User: The target is a DUF5659 domain-containing protein from the Parcubacteria group.

Target sequence: MDKNKYFRTANFYAACYLFSRGLELVGINKDNPQKCEFVFIDIPEREILLAAFNFGKENSPEMMVDFRKAVLAIRTLKDKLYQP

Starting antibody Fv, numbered sequentially along each chain: VH: QVQLQQSDAELVKPGASVKISCKASGYSLNFVRLHWAKQKPEQGLEWIGYINAALGDIKYNEKFKGKATLTADKSSSTAYMQLNSLTSEDSAVYFCKRGSPDHWGQGTTLTVSS VL: DIQMTQSPASLSVSVGETVTITCRASENIKKSLAWYQQKQGKSPQLLVYAASNLEDGVPSRFSGSGSGTQYSLKINSLQSEDFGSYYCQHSPISSWTFGGGTRLEIK

A model of the two together, with the target as the first chain:
């Protein structure tokens, strides 16, 4: 498994944020059903984006997302979680 | 496995429109940005834009706004690029590509000739 | 609005030589750069991603390097199958830009 190629997170809302910002979701690793992992193709911007999500000020430009896209991201990833 | 299969080569007249398809197999278009690129003979690659079907997220290179229209059909896992008001300058090979660096379609050759 | 300047535009070299192709970005692209090889009539094939990571299955004679605005692809001990066109690509999340390409020809 190529660690340099993929980024994994079990944090649902971080995954929704990254997806809404344009990261490509490869899949969800459900080997541990209590802690599913969202698997993305990693990109250099991921580090900055994730840092903004985790540590950014509320309403910072880095956190701004079109509300409709945020809702669609949450819905899309929830639907993937519920698939067998 | 994971593949992007594009529609066959097209020969069309100036002023017409064409719709090139890109069918994804082995994954869902809902989770990716599908990009499009143009390559004229003996020339480099130009990025046209991308689409993510689930988010309704579409972006165009400014050079191609009005020329290209990107759409996707989630049920058939197929993306489309329509090119309008064709001229000889639109003759090229067109590629679809995932945001992943390792997956390109095979290319669709468009020839615009009177 | 990021521009990628790739050089040289063409290069005529012999098998066994070492080749270096460069891309210069108009601003810091933070290693968001890939290298592709394209054979006549074929789709591009990925060689290097994120500036320096070799794609699986790519021969170790290929290597990428660079940071900031300056990036290079190096081919050690050139083989006959390495002739073709090479492109760099800046692939940030918002848009993509390709370099102008380098045609690598056998001398």
């Amino acid at each position: 498994m190529d660690k340099n190629k993929y980024f994994r997170t079990a944090n649902f809302y971080a995954a929704c944020y990254l997806f809404s910002r344009g990261l490509e979701l490869v899949g969800i690793n459900k080997d541990n059903p209590q802690k599913c992992e969202f698997v993305f193709i990693d990109i250099p911007e991921r580090e900055i984006l994730l840092a903004a999500f985790n540590f950014g000020k509320e309403n910072s430009p880095e956190m701004m997302v079109d509300f409709r896209k945020a809702v669609l991201a949450i819905r899309t990833l929830k639907d993937k979680l519920y698939q067998p | 496995q994971v593949q992007l299969q594009q529609s066959d080569a097209e020969l069309v007249k100036p002023g017409a429109s064409v719709k090139i398809s890109c069918k994804a197999s082995g994954y869902s278009l809902n989770f990716v940005r599908l990009h499009w690129a143009k390559q004229k003979p003996e020339q480099g690659l130009e990025w046209i834009g991308y689409i993510n079907a689930a988010l309704g997220d579409i972006k165009y290179n400014e050079k191609f706004k009005g020329k290209a229209t990107l759409t996707a059909d989630k049920s058939s896992s197929t993306a489309y690029m329509q090119l309008n008001s064709l001229t000889s300058e639109d003759s090229a090979v067109y590629f679809c590509k995932r945001g992943s660096p390792d997956h390109w379609g095979q290319g669709t050759t468009l020839t615009v000739s009177s | 609005d990021i521009q990628m300047t790739q050089s040289p535009a063409s290069l005529s070299v012999s098998v066994g030589e070492t080749v270096t192709i460069t891309c210069r970005a108009s601003e810091n692209i933070k290693k968001s750069l890939a290298w592709y090889q394209q054979k006549q009539g074929k789709s591009p094939q990925l060689l290097v991603y994120a500036a320096s990571n070799l794609e699986d299955g790519v021969p170790s004679r290929f290597s990428g390097s660079g940071s900031g605005t300056q990036y290079s692809l190096k081919i050690n001990s050139l083989q006959s199958e390495d002739f073709g066109s090479y492109y760099c690509q800046h692939s940030p999340i918002s848009s993509w830009t390709f370099g102008g390409g380098t045609r690598l020809e056998i001398k």

Advisor: All structures and binding outcomes here are computed predictions, and none comes from an assay.

User: Would the variant with heavy F31E, N52F and S100Y bind the target less well than the starting design?

Advisor: Yes, it is predicted to bind far less well. In the starting design, heavy Phe31 in CDR-H1 lies against target Leu25, Thr76 and Lys80 and forms a backbone hydrogen bond with Leu25. Heavy Asn52 grazes target Phe19, while heavy Ser100 touches target Ile41 and hydrogen-bonds through its backbone to target Glu24. The variant has no reliable pose, so its contacts are unknown, but a charged glutamate may be a poor substitute for the greasy ring. The starting design remains the current lead.

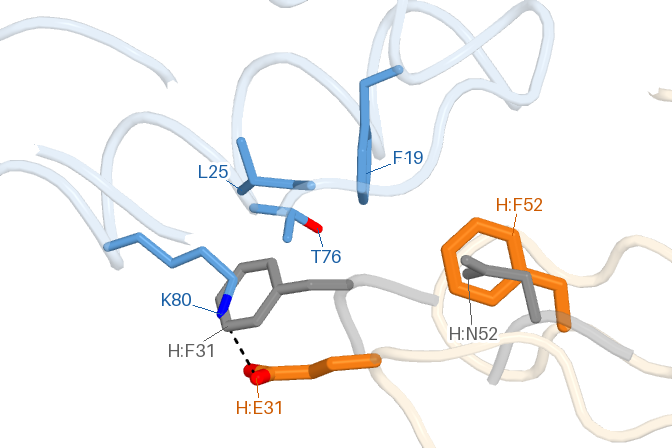
Heavy F31E and N52F near target Phe19, Leu25, Thr76 and Lys80, with old side chains gray, new ones orange and target residues blue. The close-ups each come from a single predicted structure, whose polar contacts are dashed; the discussion ignores those that don't recur across predictions.

User: Is the variant with heavy L55V and D102Q an improvement over the current lead?

Advisor: No, it is a large predicted step backward. Heavy Leu55 in CDR-H2 fills a hydrophobic patch formed by target Phe19, Leu72 and Ala73, whereas heavy Asp102 only brushes target Lys5. The shorter valine may fail to reach the patch, though no dependable pose shows this.

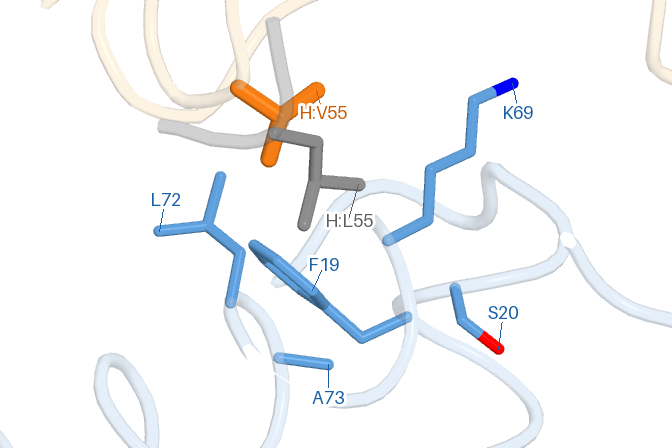
Heavy L55V beside target Phe19, Ser20, Lys69, Leu72 and Ala73.

User: Do heavy N52G and R98Y hurt binding?

Advisor: Yes, they are predicted to hurt it badly. Heavy Arg98 in CDR-H3 forms a salt bridge with target Glu24, which an uncharged tyrosine cannot make. That is a plausible cause, but the variant's placement is uncertain and glycine could also loosen CDR-H2.

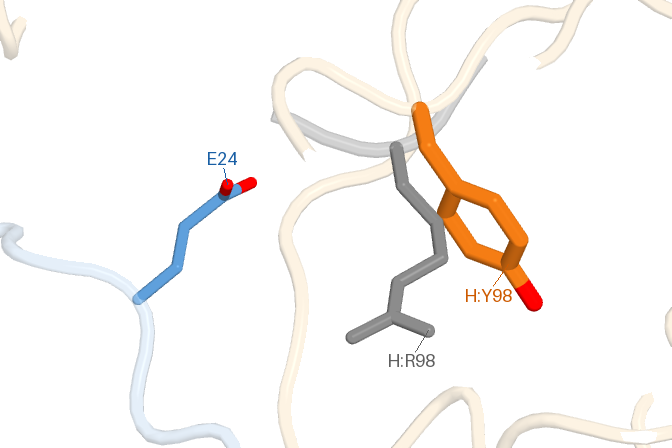
Heavy R98Y beside target Glu24.

User: Do heavy N52Y and R98V disrupt association with the target?

Advisor: Yes, predicted association is disrupted, though less severely than in the previous variant. Again there is no trustworthy pose, and the charge that pairs with target Glu24 is gone. Both variants also replace heavy Asn52, so Arg98 cannot take all the blame.

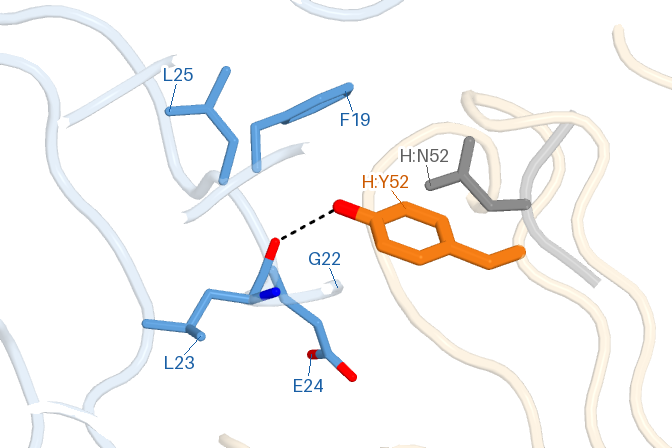
Heavy N52Y near target Phe19, Gly22, Leu23, Glu24 and Leu25.

User: Is the antibody a worse binder after heavy N52K and light N53Y?

Advisor: Yes, it is predicted to bind far worse, with no settled pose. Light Asn53 in CDR-L2 hydrogen-bonds to target Asn4 in the current lead, and a bulky tyrosine may not preserve that. Heavy Asn52 has little contact to lose, but its repeated appearance in weaker variants hints that it supports its loop or has little room around it.

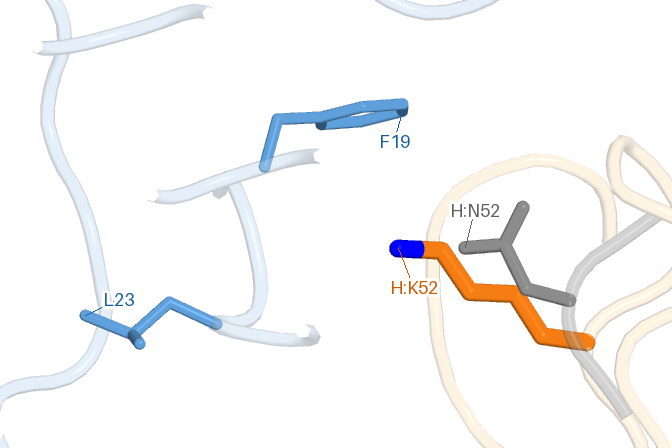
Heavy N52K near target Phe19 and Leu23.

User: Do heavy F31S and light I93T strengthen or weaken the complex?

Advisor: They weaken the modelled complex greatly. Light Ile93 in CDR-L3 rests on target Arg21, Gly22 and Ile43, with a backbone hydrogen bond to target Glu45. Both substitutions trade a well-packed hydrophobic side chain for a smaller polar one. That probably costs buried surface, although no reliable pose emerges.

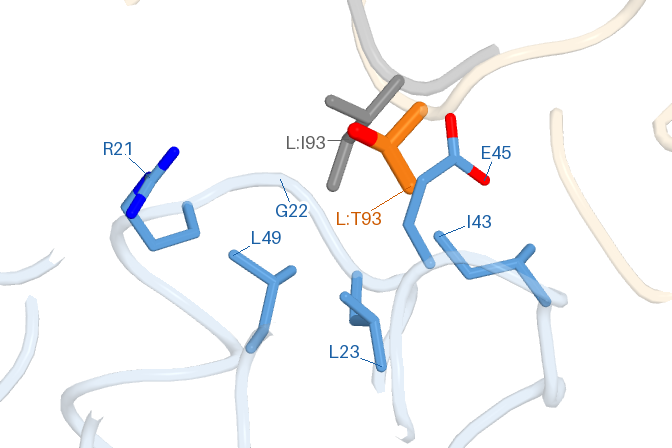
Light I93T, laid onto the earlier design's pose, near target Arg21, Gly22, Leu23, Ile43, Glu45 and Leu49.

User: Would the variant with heavy F31I, V32I and D57S bind less well than the current lead?

Advisor: Yes, far less well by prediction. Heavy Val32 contacts target Glu24, and heavy Asp57 forms a salt bridge with target Lys69. Serine gives up that charge, and isoleucine at position 31 stays hydrophobic but lacks the flat ring. The variant cannot be placed with confidence, and any of these changes could be responsible.

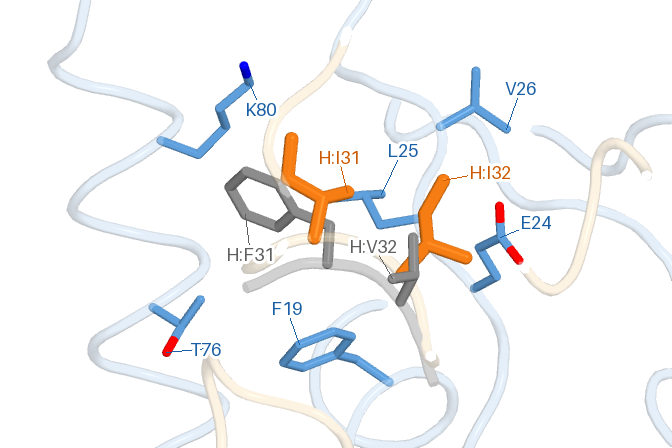
Heavy F31I and V32I, laid onto the earlier design's pose, near target Phe19, Glu24, Leu25, Val26, Thr76 and Lys80.

User: Is the variant with heavy S100R and light S32I an improvement?

Advisor: Yes, it is a predicted improvement and becomes the current lead. Light Ser32 in CDR-L1 touches target Pro44, and isoleucine extends that contact to target Glu45. Heavy Arg100 still meets target Ile41 but drops the backbone hydrogen bond to target Glu24, while heavy Arg33 gains one. Light Tyr49 loses its contact with target Lys5. The wider coverage by isoleucine may explain the gain, but neither substitution is tested alone.

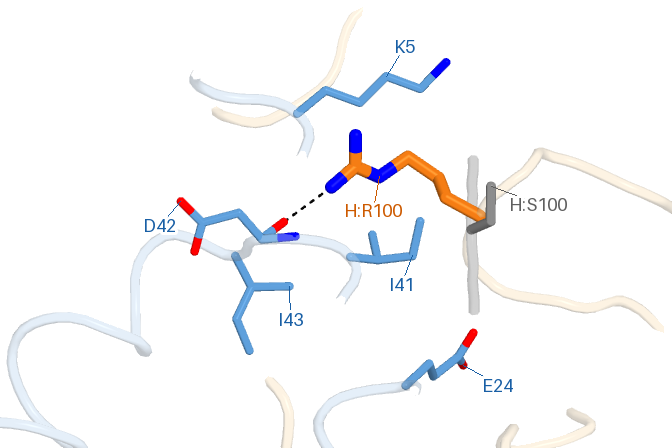
Heavy S100R near target Lys5, Glu24, Ile41, Asp42 and Ile43.

User: Do heavy L55A and light I93L hurt binding?

Advisor: Yes, predicted binding falls sharply and no convincing pose remains. Alanine probably leaves the patch around target Phe19 and Leu72 underfilled. Leucine matches isoleucine in size but branches differently, so it may also sit poorly against target Gly22 and Ile43.

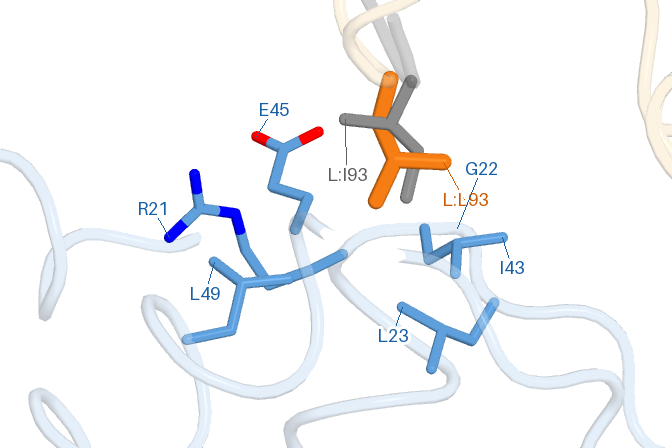
Light I93L near target Arg21, Gly22, Leu23, Ile43, Glu45 and Leu49.

User: Do heavy G56D, R100S and P101L disrupt association?

Advisor: No, predicted association is promoted, and this variant becomes the current lead. Heavy Gly56 only skims target Leu72, whereas aspartate presses against it and forms a salt bridge with target Arg68. Heavy Leu101 turns proline's glancing contact with target Ile41 into real packing, and the restored Ser100 touches target Glu24 as well as Ile41.

Elsewhere, heavy Phe31 gains contact with target Phe19 and heavy Arg98 packs against target Glu24, though heavy Arg33 loses its hydrogen bond. Charge pairing and hydrophobic filling may both contribute, and arginine at position 100 appears dispensable.

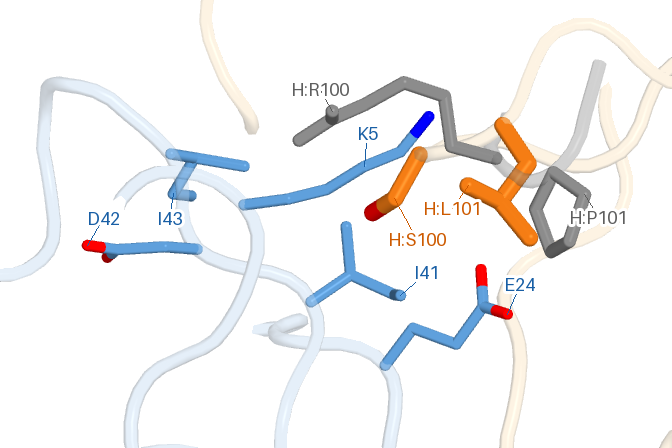
Heavy R100S and P101L near target Lys5, Glu24, Ile41, Asp42 and Ile43.

User: Is the antibody a worse binder after heavy V32F and light S91Q?

Advisor: No, it is predicted to bind about the same, so neither substitution is kept. Heavy Phe32 contacts target Glu24 just as valine does, and light position 91 makes no lasting target contact in either form. Heavy Tyr27 now lies against target Leu25 and hydrogen-bonds to the backbone of Leu25 and Val26, but heavy Phe31 leaves target Phe19. These shifts may offset each other.

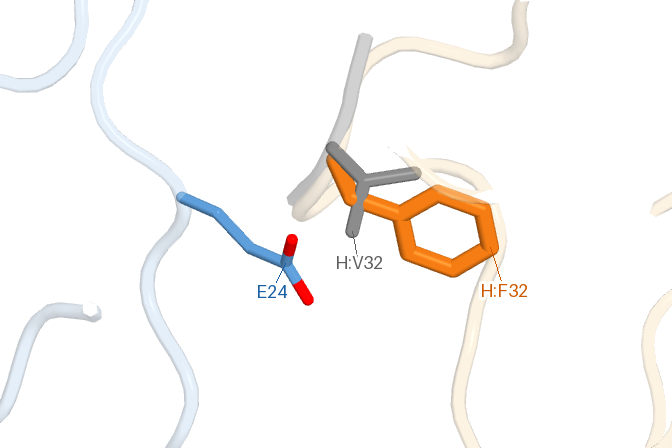
Heavy V32F beside target Glu24.

User: Do heavy R33Y, heavy A54V and light I93V strengthen or weaken the complex?

Advisor: They weaken it greatly in the prediction. Heavy Tyr33 keeps arginine's contact with target Gly22. Heavy Ala54 lightly touches target Leu72 and Thr76, while valine sits against target Phe19 instead. Light Val93 holds on to target Gly22 and the hydrogen bond to Glu45, but no longer packs against Leu23, Ile43 or Glu45.

Heavy Leu55 gains target Lys69, yet heavy Phe31 loses target Phe19 and Leu25, including its backbone hydrogen bond. Erosion at both CDR-H1 and CDR-L3 probably outweighs the new contacts.

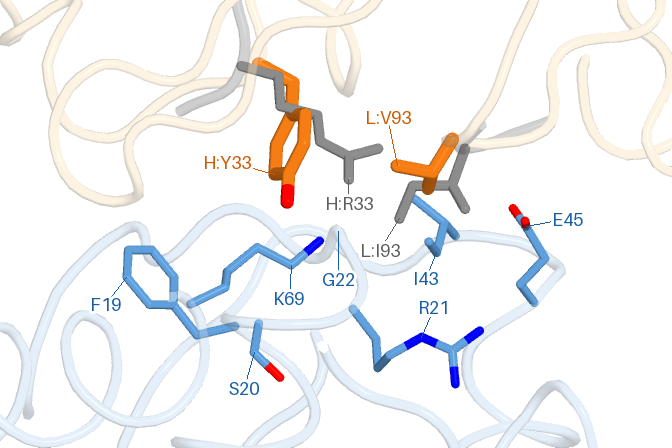
Light I93V and heavy R33Y near target Phe19, Ser20, Arg21, Gly22, Ile43, Glu45 and Lys69.

User: Would the variant with heavy V32G, heavy L55F and light P92E bind less well than the current lead?

Advisor: Yes, it is expected to bind far less well. Heavy Gly32 nearly loses touch with target Glu24. Heavy Phe55 keeps target Phe19 and Leu72 but trades Ala73 for Ser20 and Lys69. Light Glu92, like proline, only grazes target Glu45, though it brings a like charge nearby.

Some contacts appear, including a hydrogen bond from heavy Ser100 to target Glu24. However, the salt bridge from heavy Asp56 to target Arg68 goes, as do the packing of heavy Arg98 on Glu24 and the hydrogen bond from light Ile93 to Glu45. Such scattered losses suggest a poorer overall fit.

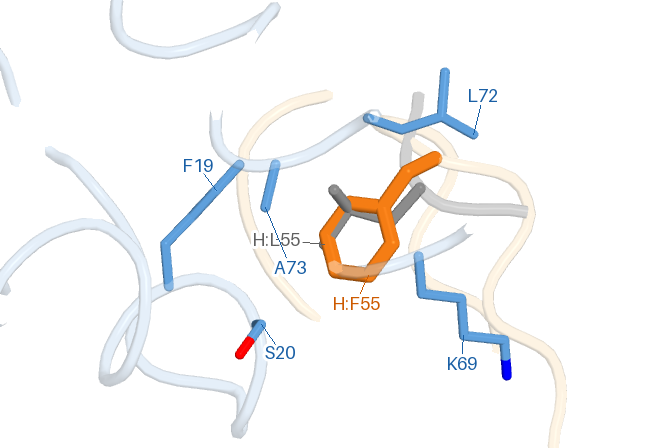
Heavy L55F beside target Phe19, Ser20, Lys69, Leu72 and Ala73.

User: Is the variant with heavy V32F and G99Q an improvement?

Advisor: Yes, it is a predicted improvement and becomes the current lead. Heavy Phe32 retains the contact with target Glu24. Heavy Gly99 grazes Glu24, and glutamine only adds a light touch on target Gly22. Heavy Tyr27 settles against target Leu25 and Val26 and hydrogen-bonds to the Leu25 backbone, while heavy Phe31 leaves target Phe19 and light Ile93 loses packing on target Glu45.

Tyr27 engages in both V32F variants, suggesting that the larger ring helps position it. The contacts do not clearly explain why this pairing fares better than the one with light S91Q.

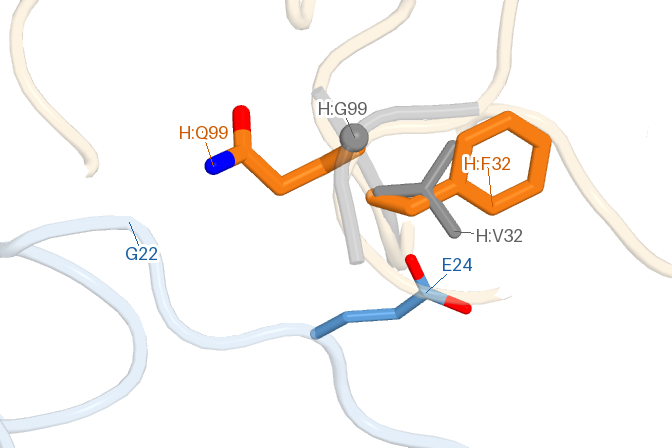
Heavy V32F and G99Q near target Gly22 and Glu24.

User: Do heavy F31L and L55S hurt binding?

Advisor: Yes, they are predicted to hurt it severely, leaving no credible pose. Leucine may not span target Leu25, Thr76 and Lys80 as phenylalanine does, and a small polar serine is poorly suited to target Phe19, Leu72 and Ala73.

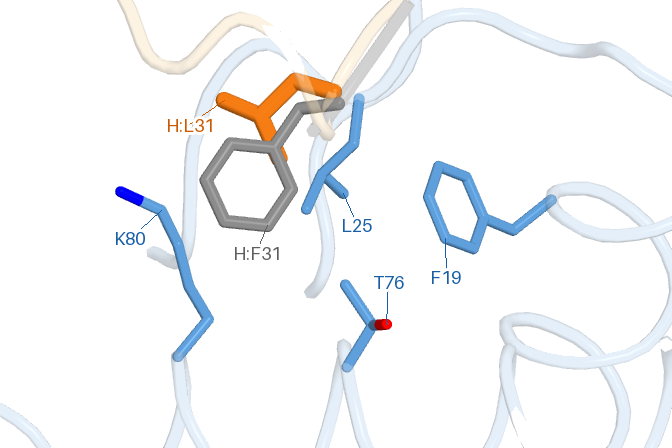
Heavy F31L, laid onto the earlier design's pose, near target Phe19, Leu25, Thr76 and Lys80.

User: Do heavy A54Y and S100V disrupt association?

Advisor: Yes, predicted association is strongly disrupted. Heavy Val100 keeps serine's contacts with target Glu24 and Ile41, including the backbone hydrogen bond, and adds target Ile43. Heavy Tyr54 still only skims target Leu72 and no longer brushes Thr76. These contacts do not account for the drop, though both variants that enlarge heavy Ala54 fare poorly.

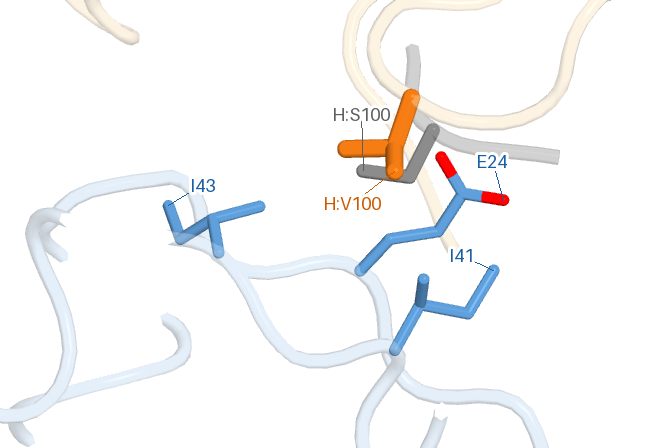
Heavy S100V near target Glu24, Ile41 and Ile43.

User: Is the antibody a worse binder after heavy L55F and Q99W?

Advisor: Yes, it is predicted to bind far worse. Heavy Phe55 keeps leucine's partners and adds target Ser20 and Lys69. Heavy Trp99 meets target Ile43 instead of brushing Gly22 and Glu24, and heavy Phe31 regains target Phe19. Meanwhile, heavy Arg33, Asp56 and Arg98 lose their packing on target Gly22, Leu72 and Glu24, respectively. The large rings may gain their contacts by displacing their neighbors.

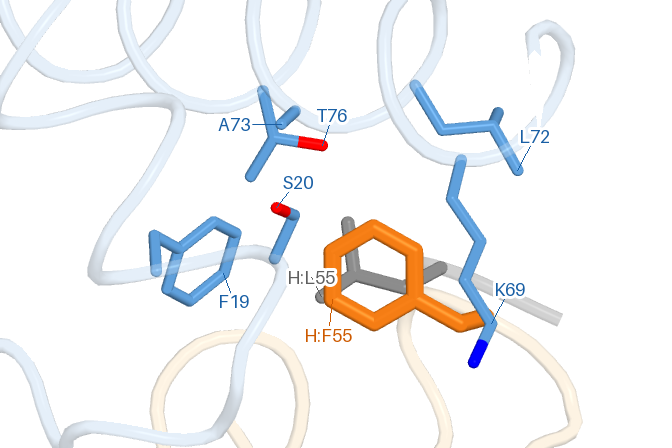
Heavy L55F near target Phe19, Ser20, Lys69, Leu72, Ala73 and Thr76.

User: Which design is best overall?

Advisor: It is the current lead, carrying heavy V32F, G56D, G99Q and P101L and light S32I, with heavy position 100 back to serine. It is predicted to bind far better than the starting design, and its modelled interface is confident.

Final sequences: VH: QVQLQQSDAELVKPGASVKISCKASGYSLNFFRLHWAKQKPEQGLEWIGYINAALDDIKYNEKFKGKATLTADKSSSTAYMQLNSLTSEDSAVYFCKRQSLDHWGQGTTLTVSS VL: DIQMTQSPASLSVSVGETVTITCRASENIKKILAWYQQKQGKSPQLLVYAASNLEDGVPSRFSGSGSGTQYSLKINSLQSEDFGSYYCQHSPISSWTFGGGTRLEIK

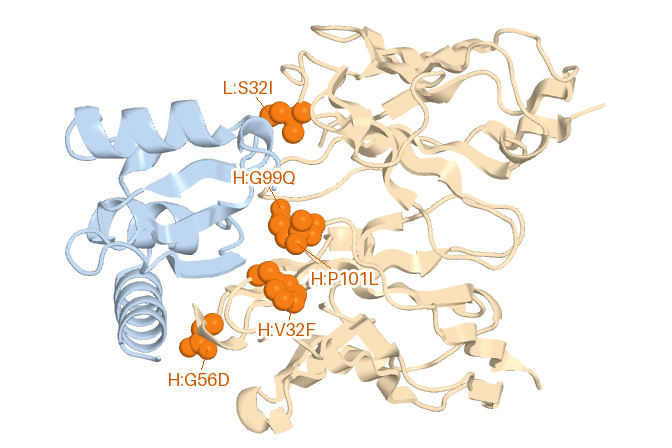
The final complex, with the target pale blue, the binder pale orange and side chains that differ from the start as orange spheres.

User: What does this target want from a binder?

Advisor: The predictions favor closely fitted hydrophobic side chains: heavy Phe31 against target Leu25, Thr76 and Lys80, heavy Leu55 against target Phe19, Leu72 and Ala73, and light Ile93 against target Arg21 and Ile43. Phe31 and Ile93 also supply backbone hydrogen bonds. Around them, the favored design adds heavy Leu101 on target Ile41, light Ile32 on target Pro44 and Glu45, and heavy Phe32 on target Glu24, with heavy Tyr27 on target Leu25 and Val26.

They also favor complementary charges: heavy Arg98 with target Glu24, heavy Asp57 with target Lys69, and light Glu55 with target Lys5. Heavy Asp56 keeps its contact with target Leu72, but its salt bridge to Arg68 is absent from the final model. Serine suits heavy position 100, where the backbone hydrogen-bonds to Glu24.

The predictions disfavor changing the size or shape of heavy Phe31, heavy Leu55 or light Ile93, removing the charge of heavy Arg98 or Asp57, replacing heavy Asn52, or enlarging heavy Ala54. Every variant combines substitutions, so these preferences are inferred from combinations. Extra contacts from a bulkier side chain do not reliably improve predicted binding, especially when established ones are lost.